Researcher: The target is dihydrofolate reductase from Loigolactobacillus, and the binder is an 81-residue minibinder.
Target sequence: MALKQLAYIWAEDQAHTIGLNGQLPWHLPADMHYFKTTTQDNLVIMGRRTFASFGGRPLPQRVNIVLTHQMDFKAPENVIVCHTKADVLQTAAQYPDQIPFIIGGATLYELFKQDVQLLYVTRIQTRVTGDTKMPALDWTAFQLQQQQTYLADDKNRYAYTFECYQRK
Starting binder sequence: SQGLQVSFGLETADYPEIQDLLSRLVAAATRQFEAKRRGASGAEIEAIKAEIRDLVAQLRVLTRKHGLTHVAAVLDRVEKL

Predicted starting complex, target first:
């Protein structure tokens, strides 16, 4: 089952770092706002550790899907639990007018990399210490659709670029 | 509020020398911001501003050569930082 709009959204530094100890290794309010506005009214698909990083609470104004091998995983009433990649794809297909966003972690980005059609990446102009990197993607399979760079300011310590790519 | 938006357009992606200069400009502007934030000397800040002016001058020549004139207003704003 192939979704026309399966998307990734993530932020990375210049070394492709995406995390440290289950958290973002930077504070960048513009990226947090971009994440919210981009995913709002759509689906978000995450692993159990990413769900835990939100305090075990669903992101508001979004359909929340948690993919986990833990068959006895208990989630709030308005969180959809899936146990296989096929379950996720079948569930997302029930929302044809909404974009299904994979929001992490690295295991999920690896799992869906042959299925993903849209890439929303924030490129942060820094190098930080981290323990998790974005899995390699075949960027030659994707076409840049949008690119917008912002310089650092009082609230956003690093320059950042929002990019959107579509699979060719 | 977000920082200064520098929109260079997708057409610049086809020109590696322009992409290199834009990357160096963003890096220099980032160093200028950090230097001002930590209270660096006027000499250090002026050296970074001179670097920015040089990069902007090179970008104006190349963007004009390739008909990418929409970048001029953005370059004006960056140079005034």
């Amino acid at each position: 089952m192939a979704l026309k709009q399966l998307a990734y959204i993530w932020a990375e530094d210049q070394a492709h770092t995406i995390g440290l100890n289950g958290q973002l290794p930077w504070h960048l309010p513009a990226d947090m706002h971009y994440f919210k506005t981009t995913t709002q009214d759509n689906l978000v698909i995450m692993g159990r550790r990413t769900f835990a990083s939100f305090g075990g609470r669903p992101l508001p104004q979004r359909v929340n899907i948690v993919l986990t091998h833990q068959m006895d995983f208990k989630a709030p009433e308005n969180v959809i639990v899936c146990h296989t990649k096929a379950d996720v794809l079948q569930t997302a297909a029930q929302y044809p007018d909404q974009i299904p966003f994979i929001i992490g972690g690295a295991t999920l980005y690896e799992l869906f990399k042959q299925d993903v059609q849209l890439l929303y990446v924030t490129r942060i102009q820094t190098r930080v210490t981290g323990d998790t990197k974005m899995p390699a993607l075949d960027w030659t399979a994707f076409q840049l659709q949008q690119q917008q760079t912002y310089l650092a300011d009082d609230k956003n310590r690093y320059a950042y670029t929002f990019e959107c790519y579509q699979r060719k | 509020s977000q920082g200064l938006q520098v929109s260079f357009g997708l057409e610049t992606a086809d020109y590696p020398e322009i992409q290199d200069l834009l990357s160096r400009l963003v890096a220099a502007a980032t160093r200028q911001f950090e230097a001002k934030r930590r209270g660096a000397s006027g000499a250090e800040i002026e050296a970074i501003k001179a670097e920015i002016r040089d990069l902007v001058a090179q970008l104006r020549v190349l963007t004009r050569k390739h008909g990418l004139t929409h970048v001029a207003a953005v370059l004006d704003r960056v140079e005034k930082l």
Every structure here, and every verdict on binding, comes from computation and not from an experiment. The first trial is S1T, at the very start of the binder's opening loop. Does S1T help or hurt?

Modeller: In the starting design, the binder's Ser1 only grazes the target's Asn156. Neither, by the prediction: the variant comes out about level with the start, so Ser1 stays. Thr1 does gain a hydrogen bond to Asn156, but the binder's backbone makes it, not the new side chain. That may be why the extra methyl group counts for so little.

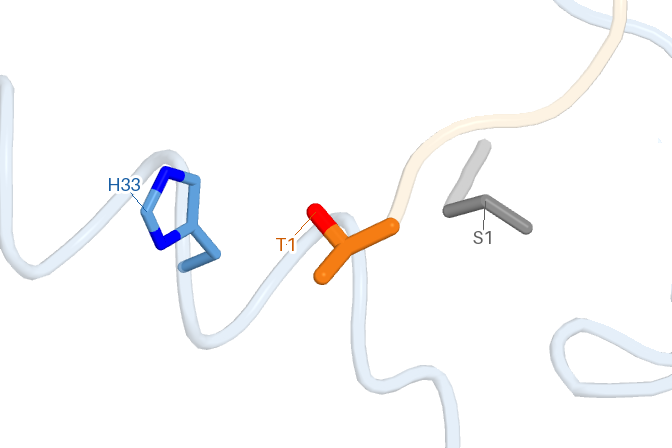
S1T, with the old side chain in gray, the new one in orange and the target's His33 in blue. In every panel, a dashed line is a polar contact in that particular model; a bond that most other predictions lack is treated as absent in the text.

Researcher: Next is F33L, in the second helix. Phe33 packs against the target's Ala152, Asp153 and Asp154. Is the F33L variant going to bind the target worse?

Modeller: No, about equally, as far as the model can tell. The best design so far is still the starting one, with Phe33 in place. The model doesn't settle on a placement for Leu33 that it trusts, so its contacts can't be read. Leucine is smaller and lacks the aromatic ring, but it is still greasy, and that may be enough here.

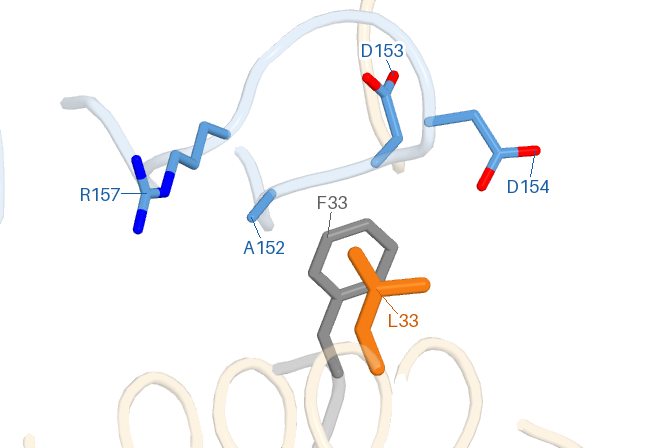
F33L, shown with the target's Ala152, Asp153, Asp154 and Arg157.

Researcher: Now R37K, one helical turn further along. Arg37 sits close to the target's Arg157, so two positive charges face each other. How would binding to the target shift if the binder took on R37K?

Modeller: It would probably weaken, according to the prediction, and Arg37 is kept. Lys37 has no placement the model is sure of. Lysine carries the same positive charge as arginine, so charge alone doesn't account for the loss, and the contacts offer no other explanation.

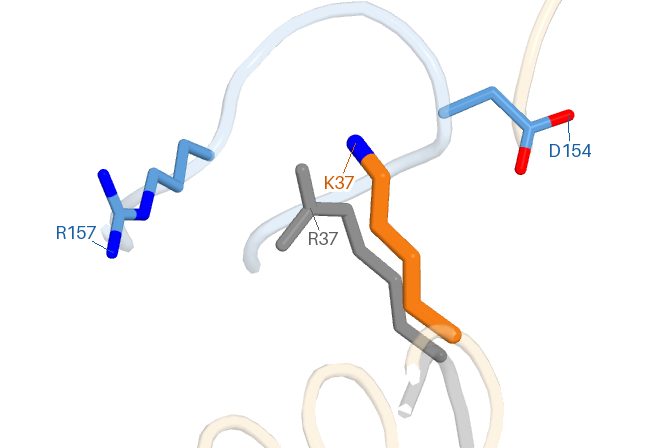
R37K, shown with the target's Asp154 and Arg157.

Researcher: The next mutation is A13L, in the first helix. Ala13 has no steady contact with the target. Does binding survive A13L intact?

Modeller: Yes, and it is predicted to improve. A13L is carried forward, and the design that holds it becomes the best design so far. Leu13 now packs against the target's Leu144. The likely reason is simple: a small side chain that touches nothing gives way to a larger, greasy one that can cover a greasy neighbor.

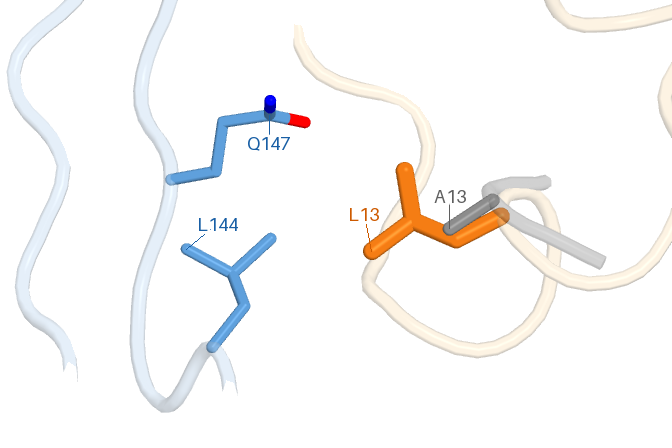
A13L, shown with the target's Leu144 and Gln147.

Researcher: Back to position 37, this time with R37Q, which removes the positive charge next to the target's Arg157. Does R37Q make this binder a better binder?

Modeller: No, it's no different in the prediction, and Arg37 stays. Gln37 makes only a passing contact with the target's Asp154. If the two like charges were costing much, taking one away should show a gain, and none appears. The repulsion is therefore probably mild in this model.

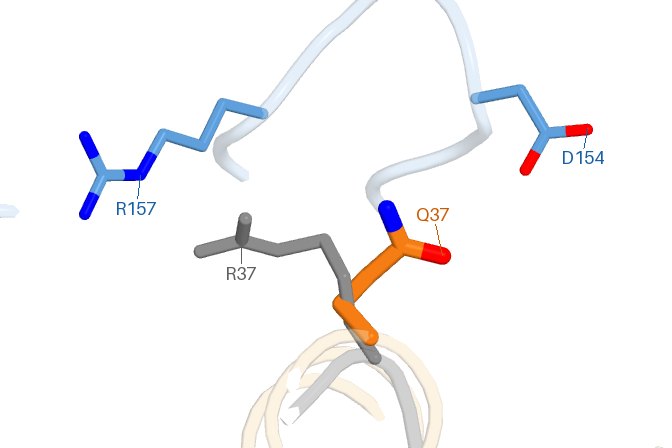
R37Q, shown with the target's Asp154 and Arg157.

Researcher: V26A comes next, in the second helix, where Val26 packs against the target's Leu151. Tell me whether V26A affects how the binder binds the target.

Modeller: It seems to: predicted binding weakens by a large margin. Val26 is retained. The model has no dependable placement for Ala26, so the lost contact can't be traced directly. Still, alanine offers much less greasy surface than valine, and a poorer fit against Leu151 is a reasonable inference.

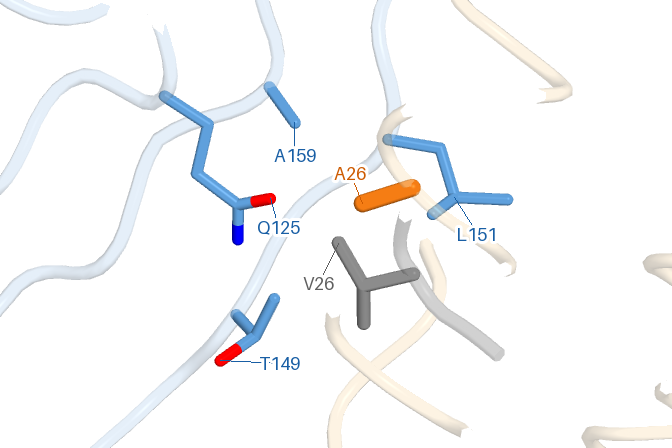
V26A, shown with the target's Gln125, Thr149, Leu151 and Ala159.

Researcher: Then S7V, in the opening loop. In the best design so far, the side chain of Ser7 forms a hydrogen bond to the backbone of the target's Thr149. Does S7V help or hurt?

Modeller: Hurts, and badly, in the prediction. Ser7 stays. Val7 isn't placed with any confidence, but one thing is certain from its chemistry: valine has no hydroxyl group, so its side chain can't make that hydrogen bond. The missing bond is the likeliest reason for the drop.

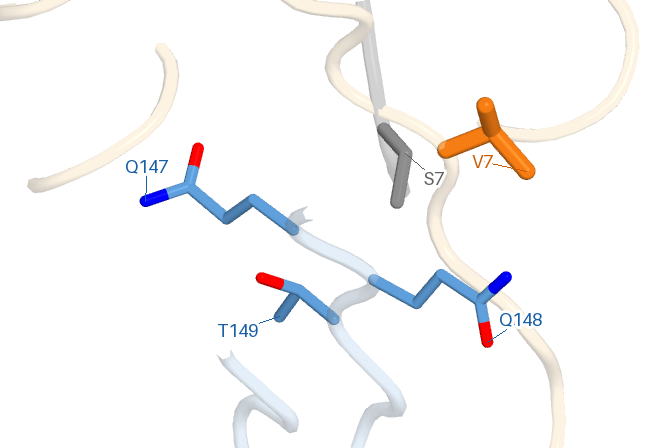
S7V, shown with the target's Gln147, Gln148 and Thr149.

Researcher: T30W is next, in the second helix. Thr30 has no more than a light contact with the target's Ala159. Is the T30W variant going to bind the target worse?

Modeller: Yes, worse, and the predicted loss is large. The best design so far keeps Thr30. No reliable placement emerges for Trp30. Tryptophan is far bulkier than threonine, so crowding against the target is a fair guess, though the model gives no contacts to confirm it.

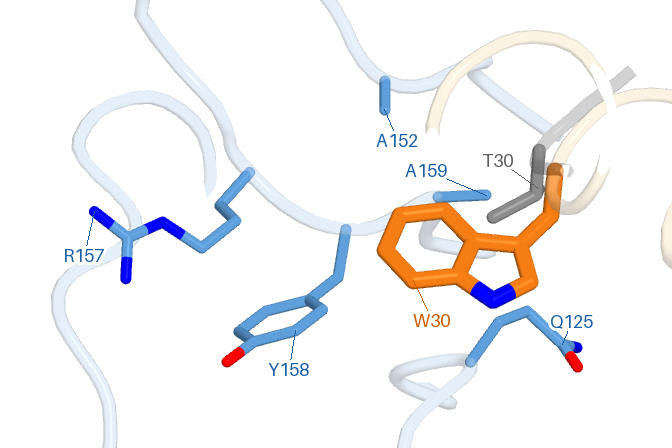
T30W, shown with the target's Gln125, Ala152, Arg157, Tyr158 and Ala159.

Researcher: Now L4M, in the opening loop. Leu4 pairs with the target's Leu151, backbone to backbone, and its side chain packs on the same residue. How would binding to the target shift if the binder took on L4M?

Modeller: It would probably strengthen, by the prediction, so L4M joins A13L in the best design so far. Met4 keeps both the backbone pairing and the packing on Leu151. Because the contacts are the same in kind, they don't explain the gain. All they show is that methionine, also greasy, can do leucine's job here.

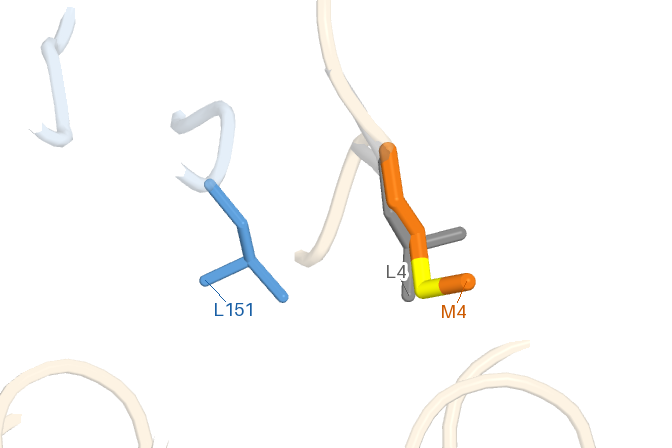
L4M, shown with the target's Leu151.

Researcher: The next mutation is A29M, in the second helix. Ala29 packs against the target's Leu151 too. Does binding survive A29M intact?

Modeller: No, it weakens greatly in the prediction, and Ala29 remains. The model can't place Met29 with confidence. Methionine is as greasy as this neighborhood would seem to like, so size is the more likely problem: the helix may sit too close to the target here for a long side chain.

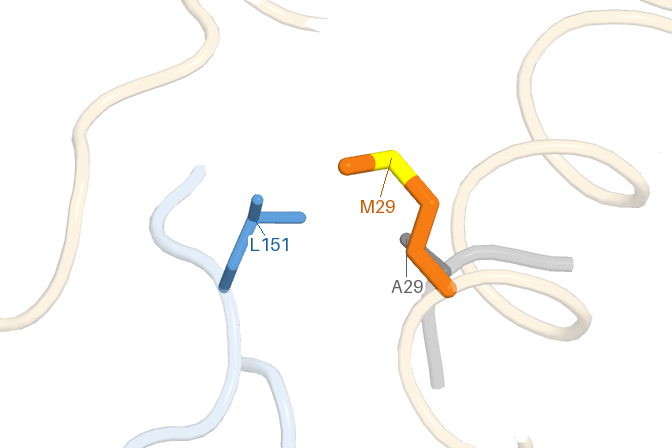
A29M, shown with the target's Leu151.

Researcher: Q5N returns to the opening loop, where Gln5 packs against the target's Tyr150. Does Q5N make this binder a better binder?

Modeller: Yes, it does, according to the prediction, and Q5N is carried forward alongside A13L and L4M. Asn5 still packs on Tyr150 and adds hydrogen bonds to Gln148 and Tyr150. Asparagine has the same amide group as glutamine on a shorter side chain, and that length may suit these polar partners better.

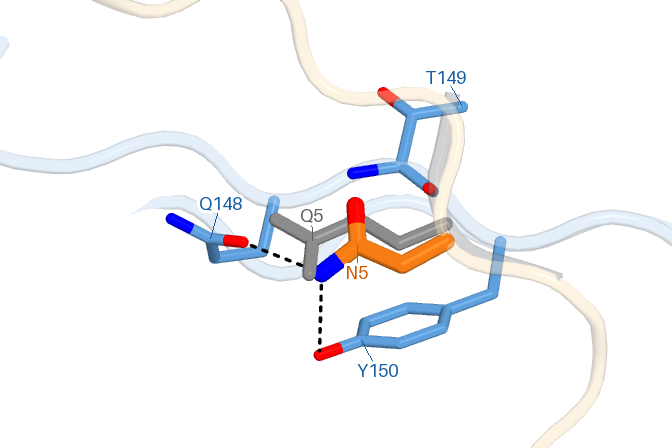
Q5N, shown with the target's Gln148, Thr149 and Tyr150.

Researcher: Position 7 again, now with S7T. In the best design so far, Ser7 packs on the target's Gln148, and its side chain forms hydrogen bonds to Gln148 and to the backbone of Thr149. Tell me whether S7T affects how the binder binds the target.

Modeller: It seems to: predicted binding improves, and S7T enters the best design so far. Thr7 keeps its packing on Gln148 and its hydrogen bond to the backbone of Thr149, but loses the one to Gln148. Nearby, Asn5 loses its hydrogen bond to Tyr150, and Leu10 no longer packs on Gln146. A tally of contacts would not foretell this gain. What stands out is that threonine, unlike the similarly shaped valine, keeps the hydroxyl group.

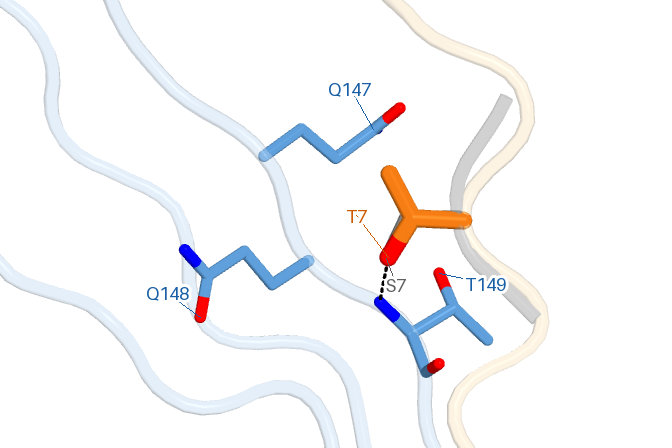
S7T, shown with the target's Gln147, Gln148 and Thr149.

Researcher: L10D moves to the start of the first helix, where Leu10 packs against the target's Leu144 and Gln145. Does L10D help or hurt?

Modeller: Hurts, with a large predicted loss, so Leu10 stays. Asp10 just brushes Gln145, Gln146 and Gln147. Leu13 picks up packing on Leu144, but that doesn't rescue the design. The probable cause is a charged side chain standing where a greasy one had covered Leu144.

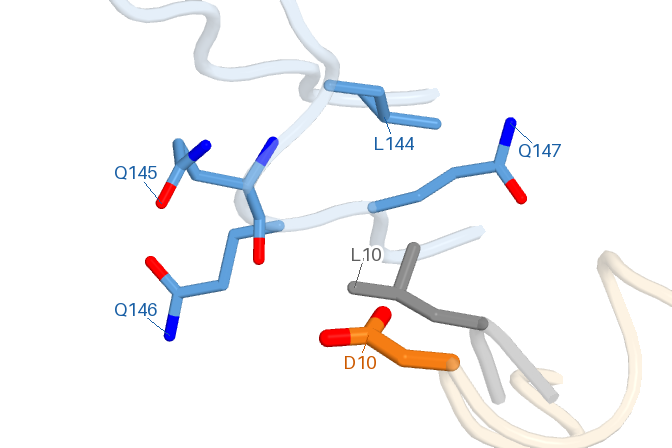
L10D, shown with the target's Leu144, Gln145, Gln146 and Gln147.

Researcher: Position 33 comes up again with F33R. Phe33 still packs on the target's Ala152, Asp153 and Asp154. Is the F33R variant going to bind the target worse?

Modeller: Yes, worse, and by a wide margin in the prediction. Phe33 is kept. Arg33 has no trustworthy placement. The two aspartates might seem to invite a positive charge, yet the model sees no benefit. Since leucine comes out level with phenylalanine here, the loss of a greasy side chain is the likelier reason.

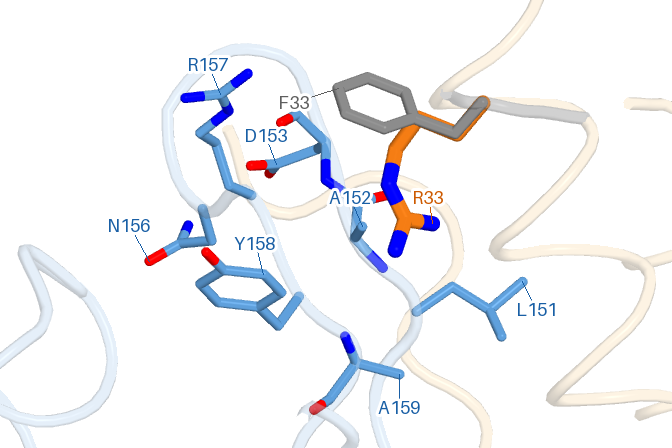
F33R, with the variant laid onto the earlier design's pose, near the target's Leu151, Ala152, Asp153, Asn156, Arg157, Tyr158 and Ala159.

Researcher: L10V is a gentler change at position 10, where Leu10 packs on the target's Leu144 and Gln145. How would binding to the target shift if the binder took on L10V?

Modeller: It would likely weaken, the prediction says, and Leu10 holds its place. Val10 still packs on Leu144, but it touches Gln146 instead of Gln145, and Leu13 again gains packing on Leu144. Valine is greasy but smaller, so it probably covers this patch less well.

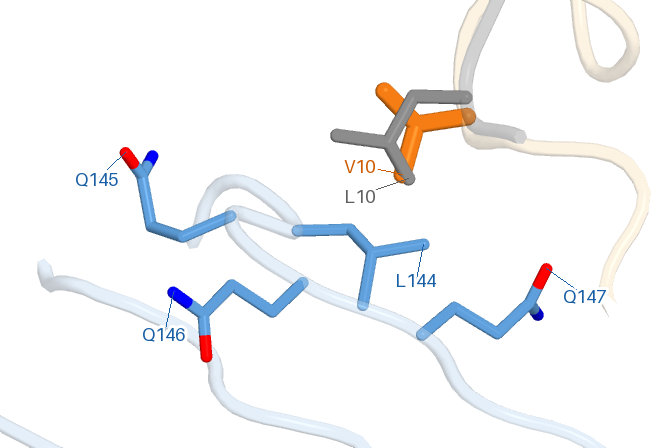
L10V, shown with the target's Leu144, Gln145, Gln146 and Gln147.

Researcher: A29P tries another side chain at position 29, where Ala29 packs on the target's Leu151. Does binding survive A29P intact?

Modeller: No, it weakens in the prediction, so Ala29 stays. Pro29 still packs on Leu151, and Val26 gains packing on Thr149, while Phe33 loses its contact with Asp154. Proline fits poorly inside a helix because its backbone nitrogen has no hydrogen to share. A disturbed helix is thus a plausible reason.

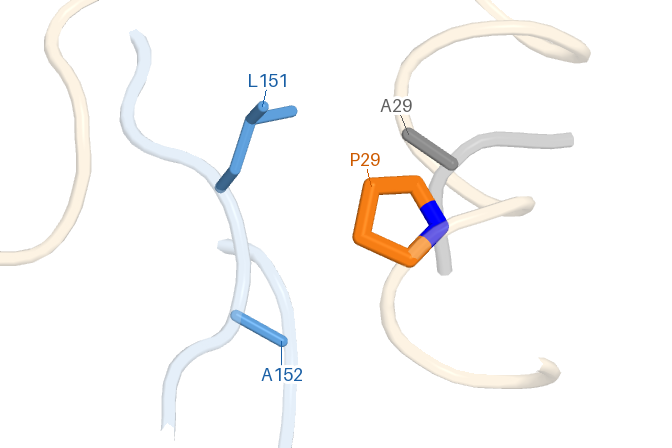
A29P, shown with the target's Leu151 and Ala152.

Researcher: Which design is the overall best, and how does it compare with the start?

Modeller: It is the one carrying L4M + Q5N + S7T + A13L, and its predicted binding is far better than the start's.
Final binder sequence: SQGMNVTFGLETLDYPEIQDLLSRLVAAATRQFEAKRRGASGAEIEAIKAEIRDLVAQLRVLTRKHGLTHVAAVLDRVEKL

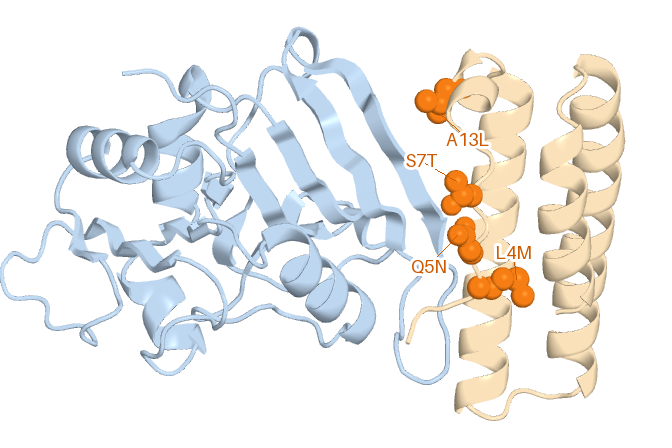
The whole final complex, with the target in pale blue, the binder in pale orange and the side chains that differ from the start as orange spheres.

Researcher: So what does this target want from a binder?

Modeller: The predictions favor two things working together: an opening loop that runs along the target's strand at Gln148 to Leu151, and two helices that press greasy side chains onto its neighbors.

In the loop, the backbones of Met4 and Val6 pair with the target's Leu151 and Thr149. Position 4 suits a greasy side chain, with methionine favored over leucine for reasons the contacts don't show. Position 5 favors asparagine over glutamine, although its hydrogen bonds are absent from the final model, where only the packing on Tyr150 remains. Position 7 wants a hydroxyl group: threonine does better than serine, and valine fails badly. Position 1 tolerates serine or threonine.

In the first helix, position 10 calls for leucine. Valine is weaker, and a negative charge is much worse. Position 13 favors leucine over alanine, but its packing on Leu144 comes and goes between models, so the reason is less secure than the gain.

In the second helix, position 26 needs valine's bulk rather than alanine. Position 29 should stay alanine, as both methionine and proline lose. Position 30 should not take tryptophan. Position 33 accepts phenylalanine or leucine but not arginine. At position 37, arginine and glutamine come out level while lysine is worse, which the contacts leave unexplained.

What to avoid, then, is charge on the greasy patches, bulk where the second helix runs close to the target, and any change that costs position 7 its hydroxyl group.